Biochemist: The target is a phosphoesterase from Anaerococcus, and the binder is a small helical protein. Here are the two sequences.

Target: MKVLVVSDTHGYVDDVLKFLNTNKVNLIIHAGDFSEDALKIKSISGIKTLRVKGNNDYLDNTSPDQRIINIYNHRILLVHGHKENVYYSKNSLIDKAIENECEMVIFGHTHTYCEDYDENFNIILLNPGSVSLPRDMIKSMAMIEINDYIKIKKICIN

Starting binder: SPRGTLRIAAKLIAYAVRALESGASVEYMEALAEAMRVHAPVLDEVVEELRRAGSPQLPFYEKMREGFKKVLEKLEEEIKRRRQ

In silico complex, binder last:
Amino acid sequence: MKVLVVSDTHGYVDDVLKFLNTNKVNLIIHAGDFSEDALKIKSISGIKTLRVKGNNDYLDNTSPDQRIINIYNHRILLVHGHKENVYYSKNSLIDKAIENECEMVIFGHTHTYCEDYDENFNIILLNPGSVSLPRDMIKSMAMIEINDYIKIKKICIN
Amino acid sequence: SPRGTLRIAAKLIAYAVRALESGASVEYMEALAEAMRVHAPVLDEVVEELRRAGSPQLPFYEKMREGFKKVLEKLEEEIKRRRQ
């Protein structure tokens, strides 16, 4: 199963849609800012899209603050990260993952790509970065391929 | 319960990692290691219970047990190093 992971699109979805024209995916995950952009991606691409609220989605009354996503036997936590203080540390993400029995956390907020593994708790942390407003100078998304294992690939937009 | 066992395991891991990072006393690290050794068979039993039940949560608990054992090993190695 191929999953495209995006976050912090801030009203700009053209590069996501361009990628989808030439790359088949089964599911899209949007980690917020703006959750409305996820609706645009779903409407135009026709691909199932899961979303959460970011810190700038205060008018959105339909998206949850967090999701637990089950793909086969993999349990994944989706949050934006603003309520978890992700600029300070990943501790709240790890705590929430353990509480919800999730092996992986997908988050956003920092506009910086992060692919990390907490070796103490064996939890995967993924931030796809921002496709539009990167703070690490590189527009990015992530592709995850899920079967018996989770494989992550960074997608850089030139 | 599985969740109660998980929460204790997670707390013990967190305390041990903090002790290793902060350079805690050998006496404190020894107490943590003993608590972890006492909890290890409880965690093992929960994992086996989930396996027998075919629980979809088994992979998560297996990973927690793996991390727990790895952190305990690191803690014991540091205690040994300090005793030289």

Structural biologist: Everything I say about structure or binding comes from computation; none of it has been measured in an assay.

Biochemist: Then take P59Y, near the start of the binder's helix 3. Compared with the starting design, has this mutant improved binding to the target?

Structural biologist: Yes, binding is predicted to improve, so Y59 joins the baseline. P59 makes only slight contact with the target's N73. Y59 lies against both N73 and H74 of the target. The likely reason is size: the larger aromatic side chain covers surface that proline leaves mostly open.

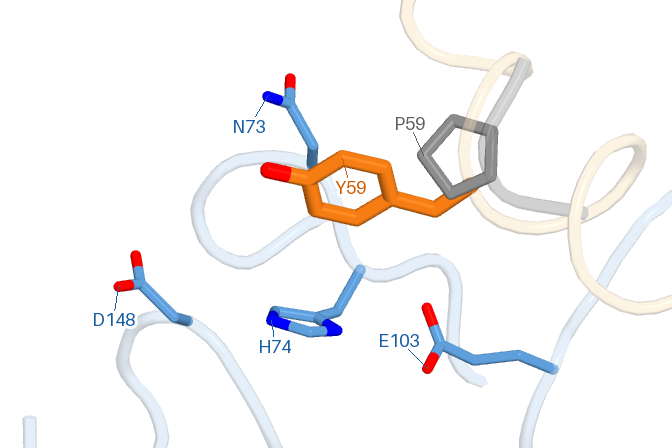
Close-up of P59Y near the target's N73 and H74, with the old side chain in gray, the new one in orange and the target's residues in blue. Here and below, any dashes link polar atoms that lie close in one sampled model; the description keeps to bonds found in a majority of the models.

Biochemist: The next mutant carries two swaps in helix 3, Y59P and G67K. Do they favour binding or disfavour it?

Structural biologist: Together they disfavour it, and the predicted loss is large. The baseline keeps Y59 and G67. P59 has no lasting contact with the target, so the cover over N73 and H74 goes. K67 does gain an H-bond to the target's N120, but other contacts disappear: R3's H-bond to the backbone of E99, V17's packing on N120, and K63's backbone H-bond to N122. R3 also ends up near the target's R75, which has the same charge. Y59P alone would simply restore the starting design, which is predicted to be worse but not far worse, so G67K probably contributes to the drop. The pair doesn't prove it.

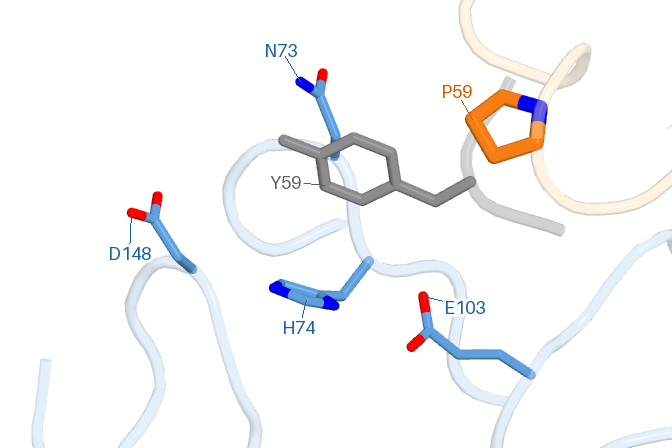
Close-up of Y59P near the target's N73 and H74.

Biochemist: Y61 is also in helix 3. If Y61N were adopted, would it be worth keeping for binding purposes?

Structural biologist: No, binding is predicted to decline sharply with it, and Y61 stays. In the baseline, Y61 lies against the target's E101 and forms an H-bond to it. With N61, the model can't settle on how the binder docks, so there are no new contacts to trust. Asparagine is polar too, but it is smaller and has no aromatic ring, so it probably can't replace both parts of tyrosine's role.

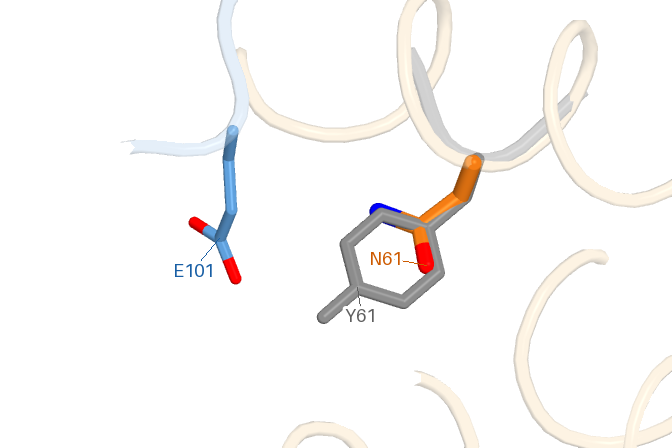
Close-up of Y61N beside the target's E101, with the variant laid onto the earlier design's pose.

Biochemist: Back to position 59, where the baseline has tyrosine. Does the Y59I mutant bind better than the baseline?

Structural biologist: Yes, it is predicted to bind better, and I59 replaces Y59 in the baseline. I59 keeps the packing on the target's N73 and H74, and nearby Q57 now also packs on R75. So an aromatic ring isn't essential here. A compact, greasy side chain seems to suit the spot at least as well, though the contacts alone don't fully explain the gain.

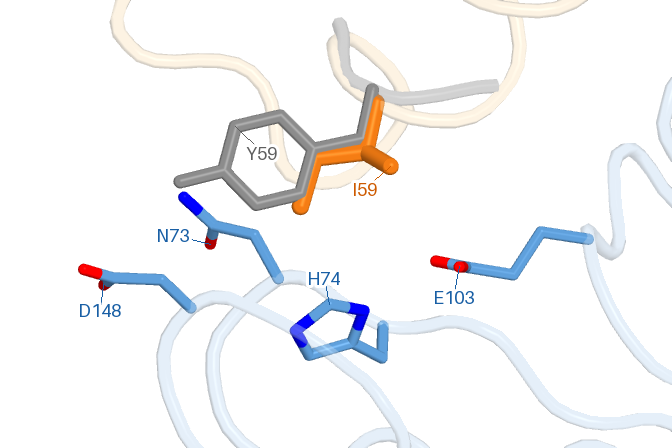
Close-up of Y59I near the target's N73 and H74.

Biochemist: Q57 is at the start of helix 3. Does Q57H favour binding or disfavour it?

Structural biologist: It favours it, by prediction, and H57 is carried forward. Q57 packs on the target's R75 and E101. H57 keeps both contacts and adds an H-bond to E101, while L6 in helix 1 now touches E101 as well. Histidine offers a polar ring that can pack and hydrogen-bond at once, which plausibly suits a spot between these two charged residues.

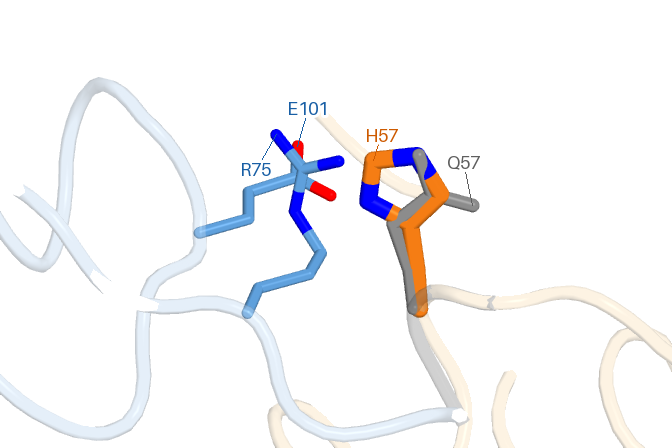
Close-up of Q57H between the target's R75 and E101.

Biochemist: Now a double mutant: I13L in helix 1 and F60L in helix 3. Would that pair be worth keeping?

Structural biologist: No, binding is predicted to fall a long way, and both original residues stay. I13 packs on the target's N120 and F121, but L13 reaches only F121. F60 packs on I98, E101 and C102, and L60 loses I98. The H-bond from H57 to E101 goes too, as does L6's packing on E101. K63 gains a salt bridge with E103, which evidently doesn't make up for the rest. Leucine is greasy but lacks phenylalanine's flat ring, which may matter at position 60, but the two swaps can't be separated here.

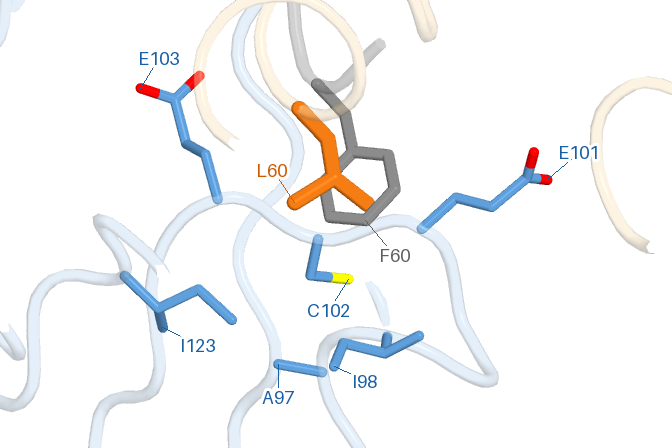
Close-up of F60L near the target's I98, E101 and C102.

Biochemist: R3 is near the start of helix 1. Compared with the baseline, does R3Q improve binding?

Structural biologist: No, binding is predicted to be on a par, so R3 stays. That is surprising from the contacts. R3's side chain forms an H-bond to the backbone of the target's E99 and a salt bridge with E101, whereas Q3 only grazes E101. The contacts don't explain why losing both costs so little. Perhaps an exposed charge pair is worth less than it looks, because water must be stripped from both partners.

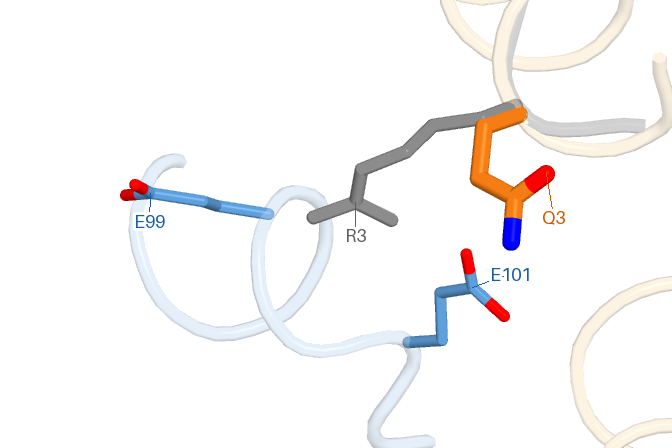
Close-up of R3Q near the target's E99 and E101.

Biochemist: K70 lies further along helix 3. Does K70N favour binding or disfavour it?

Structural biologist: Neither, it seems; the prediction is about level, and K70 remains. K70 forms a salt bridge with the target's E119, while the shorter, uncharged N70 has no lasting contact. As with R3, a visible salt bridge can be lost without a clear predicted penalty.

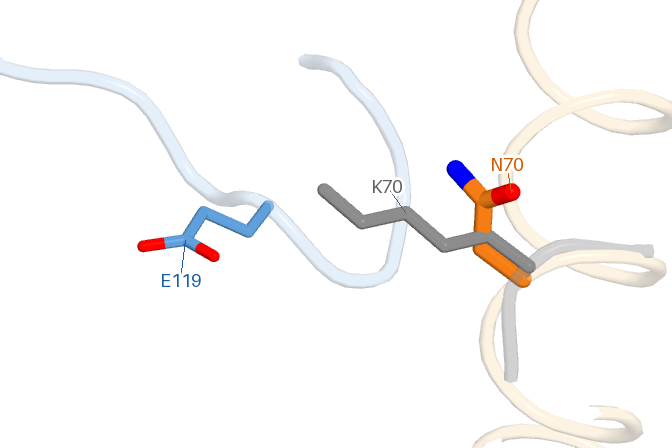
Close-up of K70N near the target's E119.

Biochemist: Another pair: P56D, in the loop just before helix 3, and M64I, within that helix. If both were adopted, would they be worth keeping?

Structural biologist: Yes, binding is predicted to improve with them, and the baseline now has D56 and I64. P56 barely meets the target's N73 and R75. D56 packs on N73 and forms an H-bond to N70. I64 packs on F121 just as M64 does, and H57 gains an H-bond to R75. The new polar contact makes D56 the more obvious source of the gain, but neither swap is tested alone, so the credit stays shared.

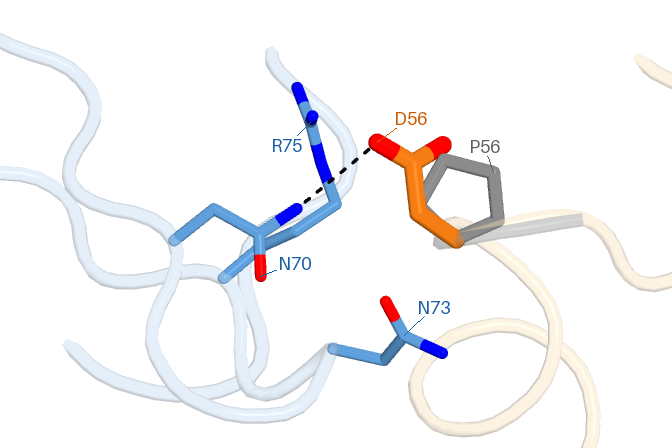
Close-up of P56D near the target's N70, N73 and R75.

Biochemist: What about F68Y in helix 3? Is this mutant an improvement on the baseline?

Structural biologist: No, predicted binding is about the same, and F68 stays. Both F68 and Y68 come only marginally near the target's N120. The added hydroxyl finds no partner on the target, so there is little reason to expect a change.

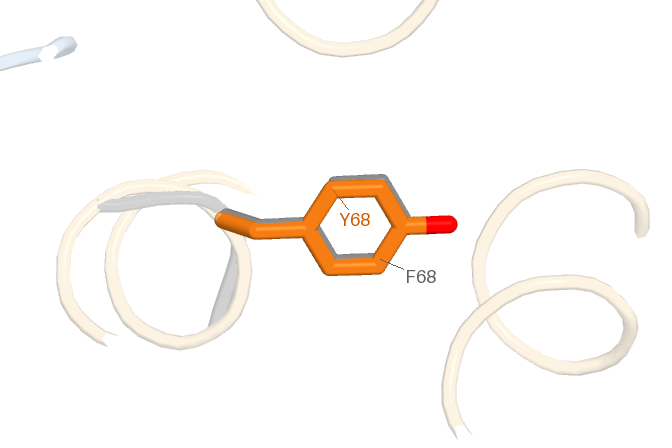
Close-up of F68Y, with no target residue close enough to be drawn.

Biochemist: A14 is in helix 1. Does A14Q favour binding or disfavour it?

Structural biologist: Neither, by prediction, and A14 is kept. A14 only just meets the target's F121, while Q14 packs against it. That extra contact brings no clear gain, possibly because a polar, flexible side chain gets little from lying against a greasy ring.

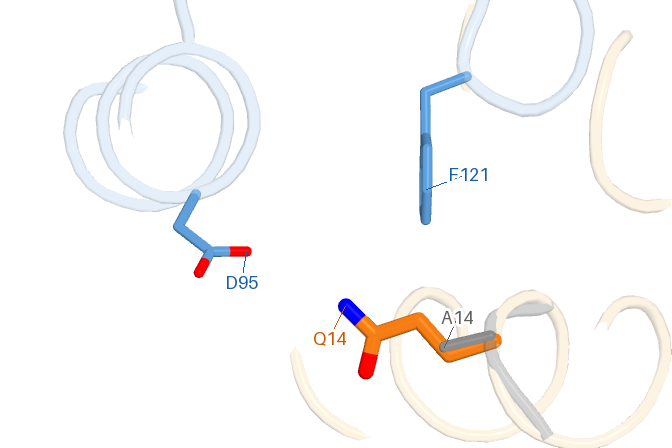
Close-up of A14Q near the target's F121.

Biochemist: Position 57 now holds histidine. Would H57E be worth adopting?

Structural biologist: No, binding is predicted to drop severely, and H57 stays. H57 packs on the target's R75 and E101 and forms H-bonds to both. With E57, the modelled complex has no dependable arrangement. Glutamate could attract R75, but it would also put a negative charge beside the negative E101, and that repulsion is a likely part of the problem. The neutral glutamine that began at this position was tolerated.

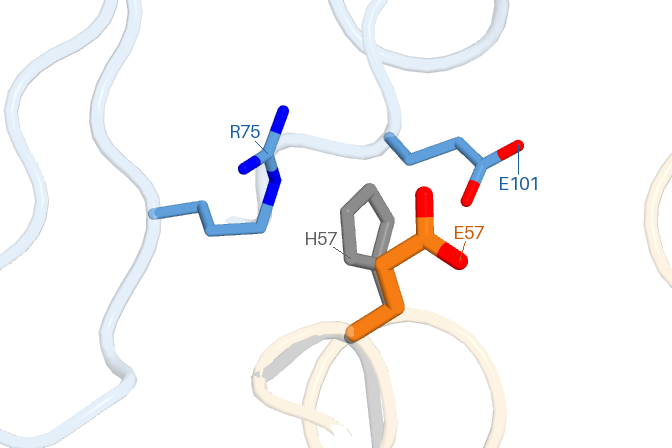
Close-up of H57E near the target's R75 and E101, with the variant laid onto the earlier design's pose.

Biochemist: Next is E66L in helix 3. Has binding improved with this one?

Structural biologist: No, it is predicted to be level with the baseline, and E66 stays. Both E66 and L66 meet the target's N122 only at the margin. Changing from charged to greasy matters little when the side chain has so little target surface to work with.

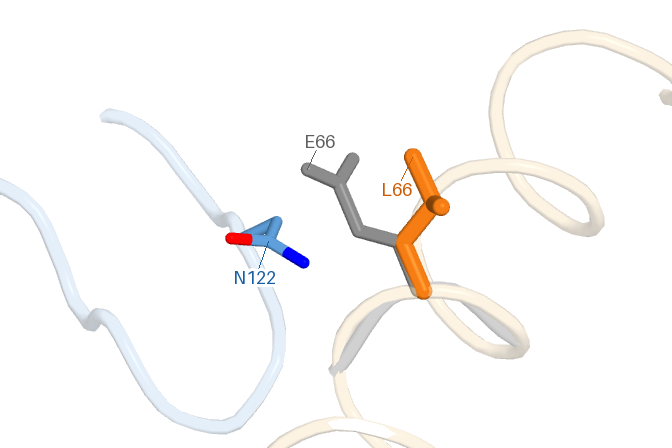
Close-up of E66L near the target's N122.

Biochemist: Consider V17N in helix 1 together with S55Q in the loop before helix 3. Do they favour binding?

Structural biologist: They disfavour it, with a large predicted loss, so V17 and S55 remain. V17 packs on the target's N120, while S55 makes only slight contact with N73. The double mutant gives no pose reliable enough to read. Swapping greasy valine for polar asparagine at a packed position is the likelier culprit, but the pair leaves that unproven.

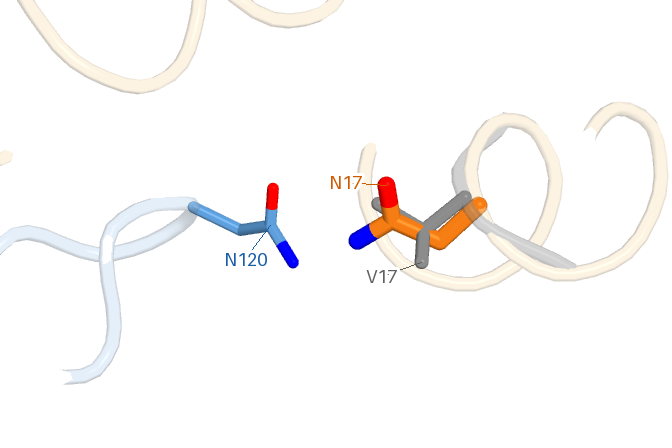
Close-up of V17N near the target's N120, with the variant laid onto the earlier design's pose.

Biochemist: F60 comes up again, this time alone, as F60G. Would that be worth keeping?

Structural biologist: No, binding is predicted to decline greatly, and F60 stays. F60 packs on the target's I98, E101 and C102. Glycine has no side chain to fill that space and also tends to loosen a helix, and the model no longer finds a trustworthy docking. Here a single swap shows that position 60 matters.

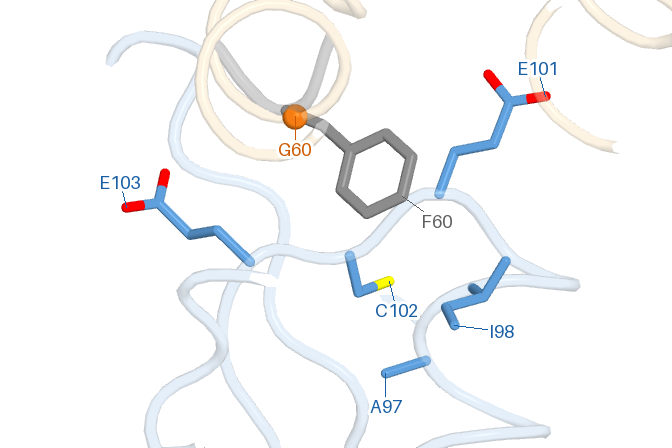
Close-up of F60G near the target's I98, E101 and C102, with the variant laid onto the earlier design's pose.

Biochemist: And L6F in helix 1: how does that mutant compare with the baseline?

Structural biologist: Binding is predicted to be far worse, and L6 stays. L6 packs on the target's I98 and E101, but F6 holds no lasting contact with either. D56 also loses its H-bond to N70 and its packing on N73. The bulkier ring probably doesn't fit where leucine does, and the effect reaches beyond position 6.

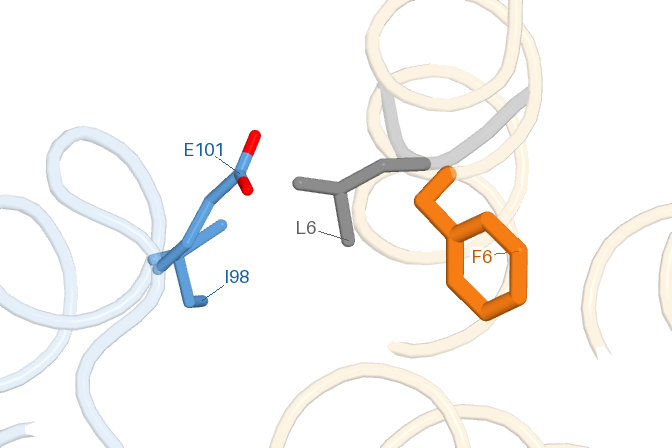
Close-up of L6F near the target's I98 and E101.

Biochemist: So which design is the overall best?

Structural biologist: The baseline with P56D, Q57H, P59I and M64I relative to the start. It is predicted to bind far better than the starting design, with a confidently modelled interface.

Final binder: SPRGTLRIAAKLIAYAVRALESGASVEYMEALAEAMRVHAPVLDEVVEELRRAGSDHLIFYEKIREGFKKVLEKLEEEIKRRRQ

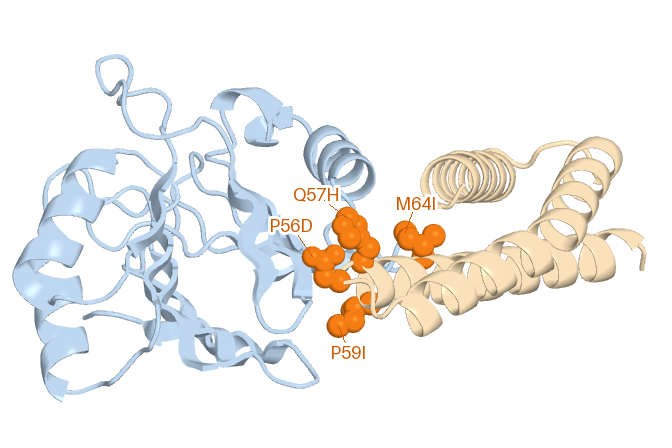
The whole final complex, with the target in pale blue, the binder in pale orange and the side chains that differ from the start shown as orange spheres.

Biochemist: What does this target want from a binder, then?

Structural biologist: The predictions favour a greasy core flanked by well-placed polar groups. At the core, F60 covers the target's I98, E101 and C102. Glycine there is predicted to be very damaging, and leucine fared badly too, though alongside I13L. L6 supports the same patch, where phenylalanine is predicted to fail. Y61 should keep both its ring and its H-bond to E101.

At position 57, choose a neutral or histidine side chain that can sit between R75 and E101, and avoid glutamate. At 59, fill the space over N73 and H74: isoleucine is predicted to beat tyrosine, and tyrosine to beat proline. D56 with I64 is a favourable pair, with D56 reaching N70 and N73, but their separate shares are unknown. Greasy residues at 13 and 17 look sensible against N120 and F121, though the evidence there comes only from double mutants. Lysine at 67 is suspect for the same kind of reason.

Positions 14, 66 and 68 look tolerant of the swaps tried, as do 3 and 70, despite their salt bridges. So don't judge a contact by its presence alone: by these predictions, filling the central patch and matching the charges around E101 matter more than adding contacts at the edge.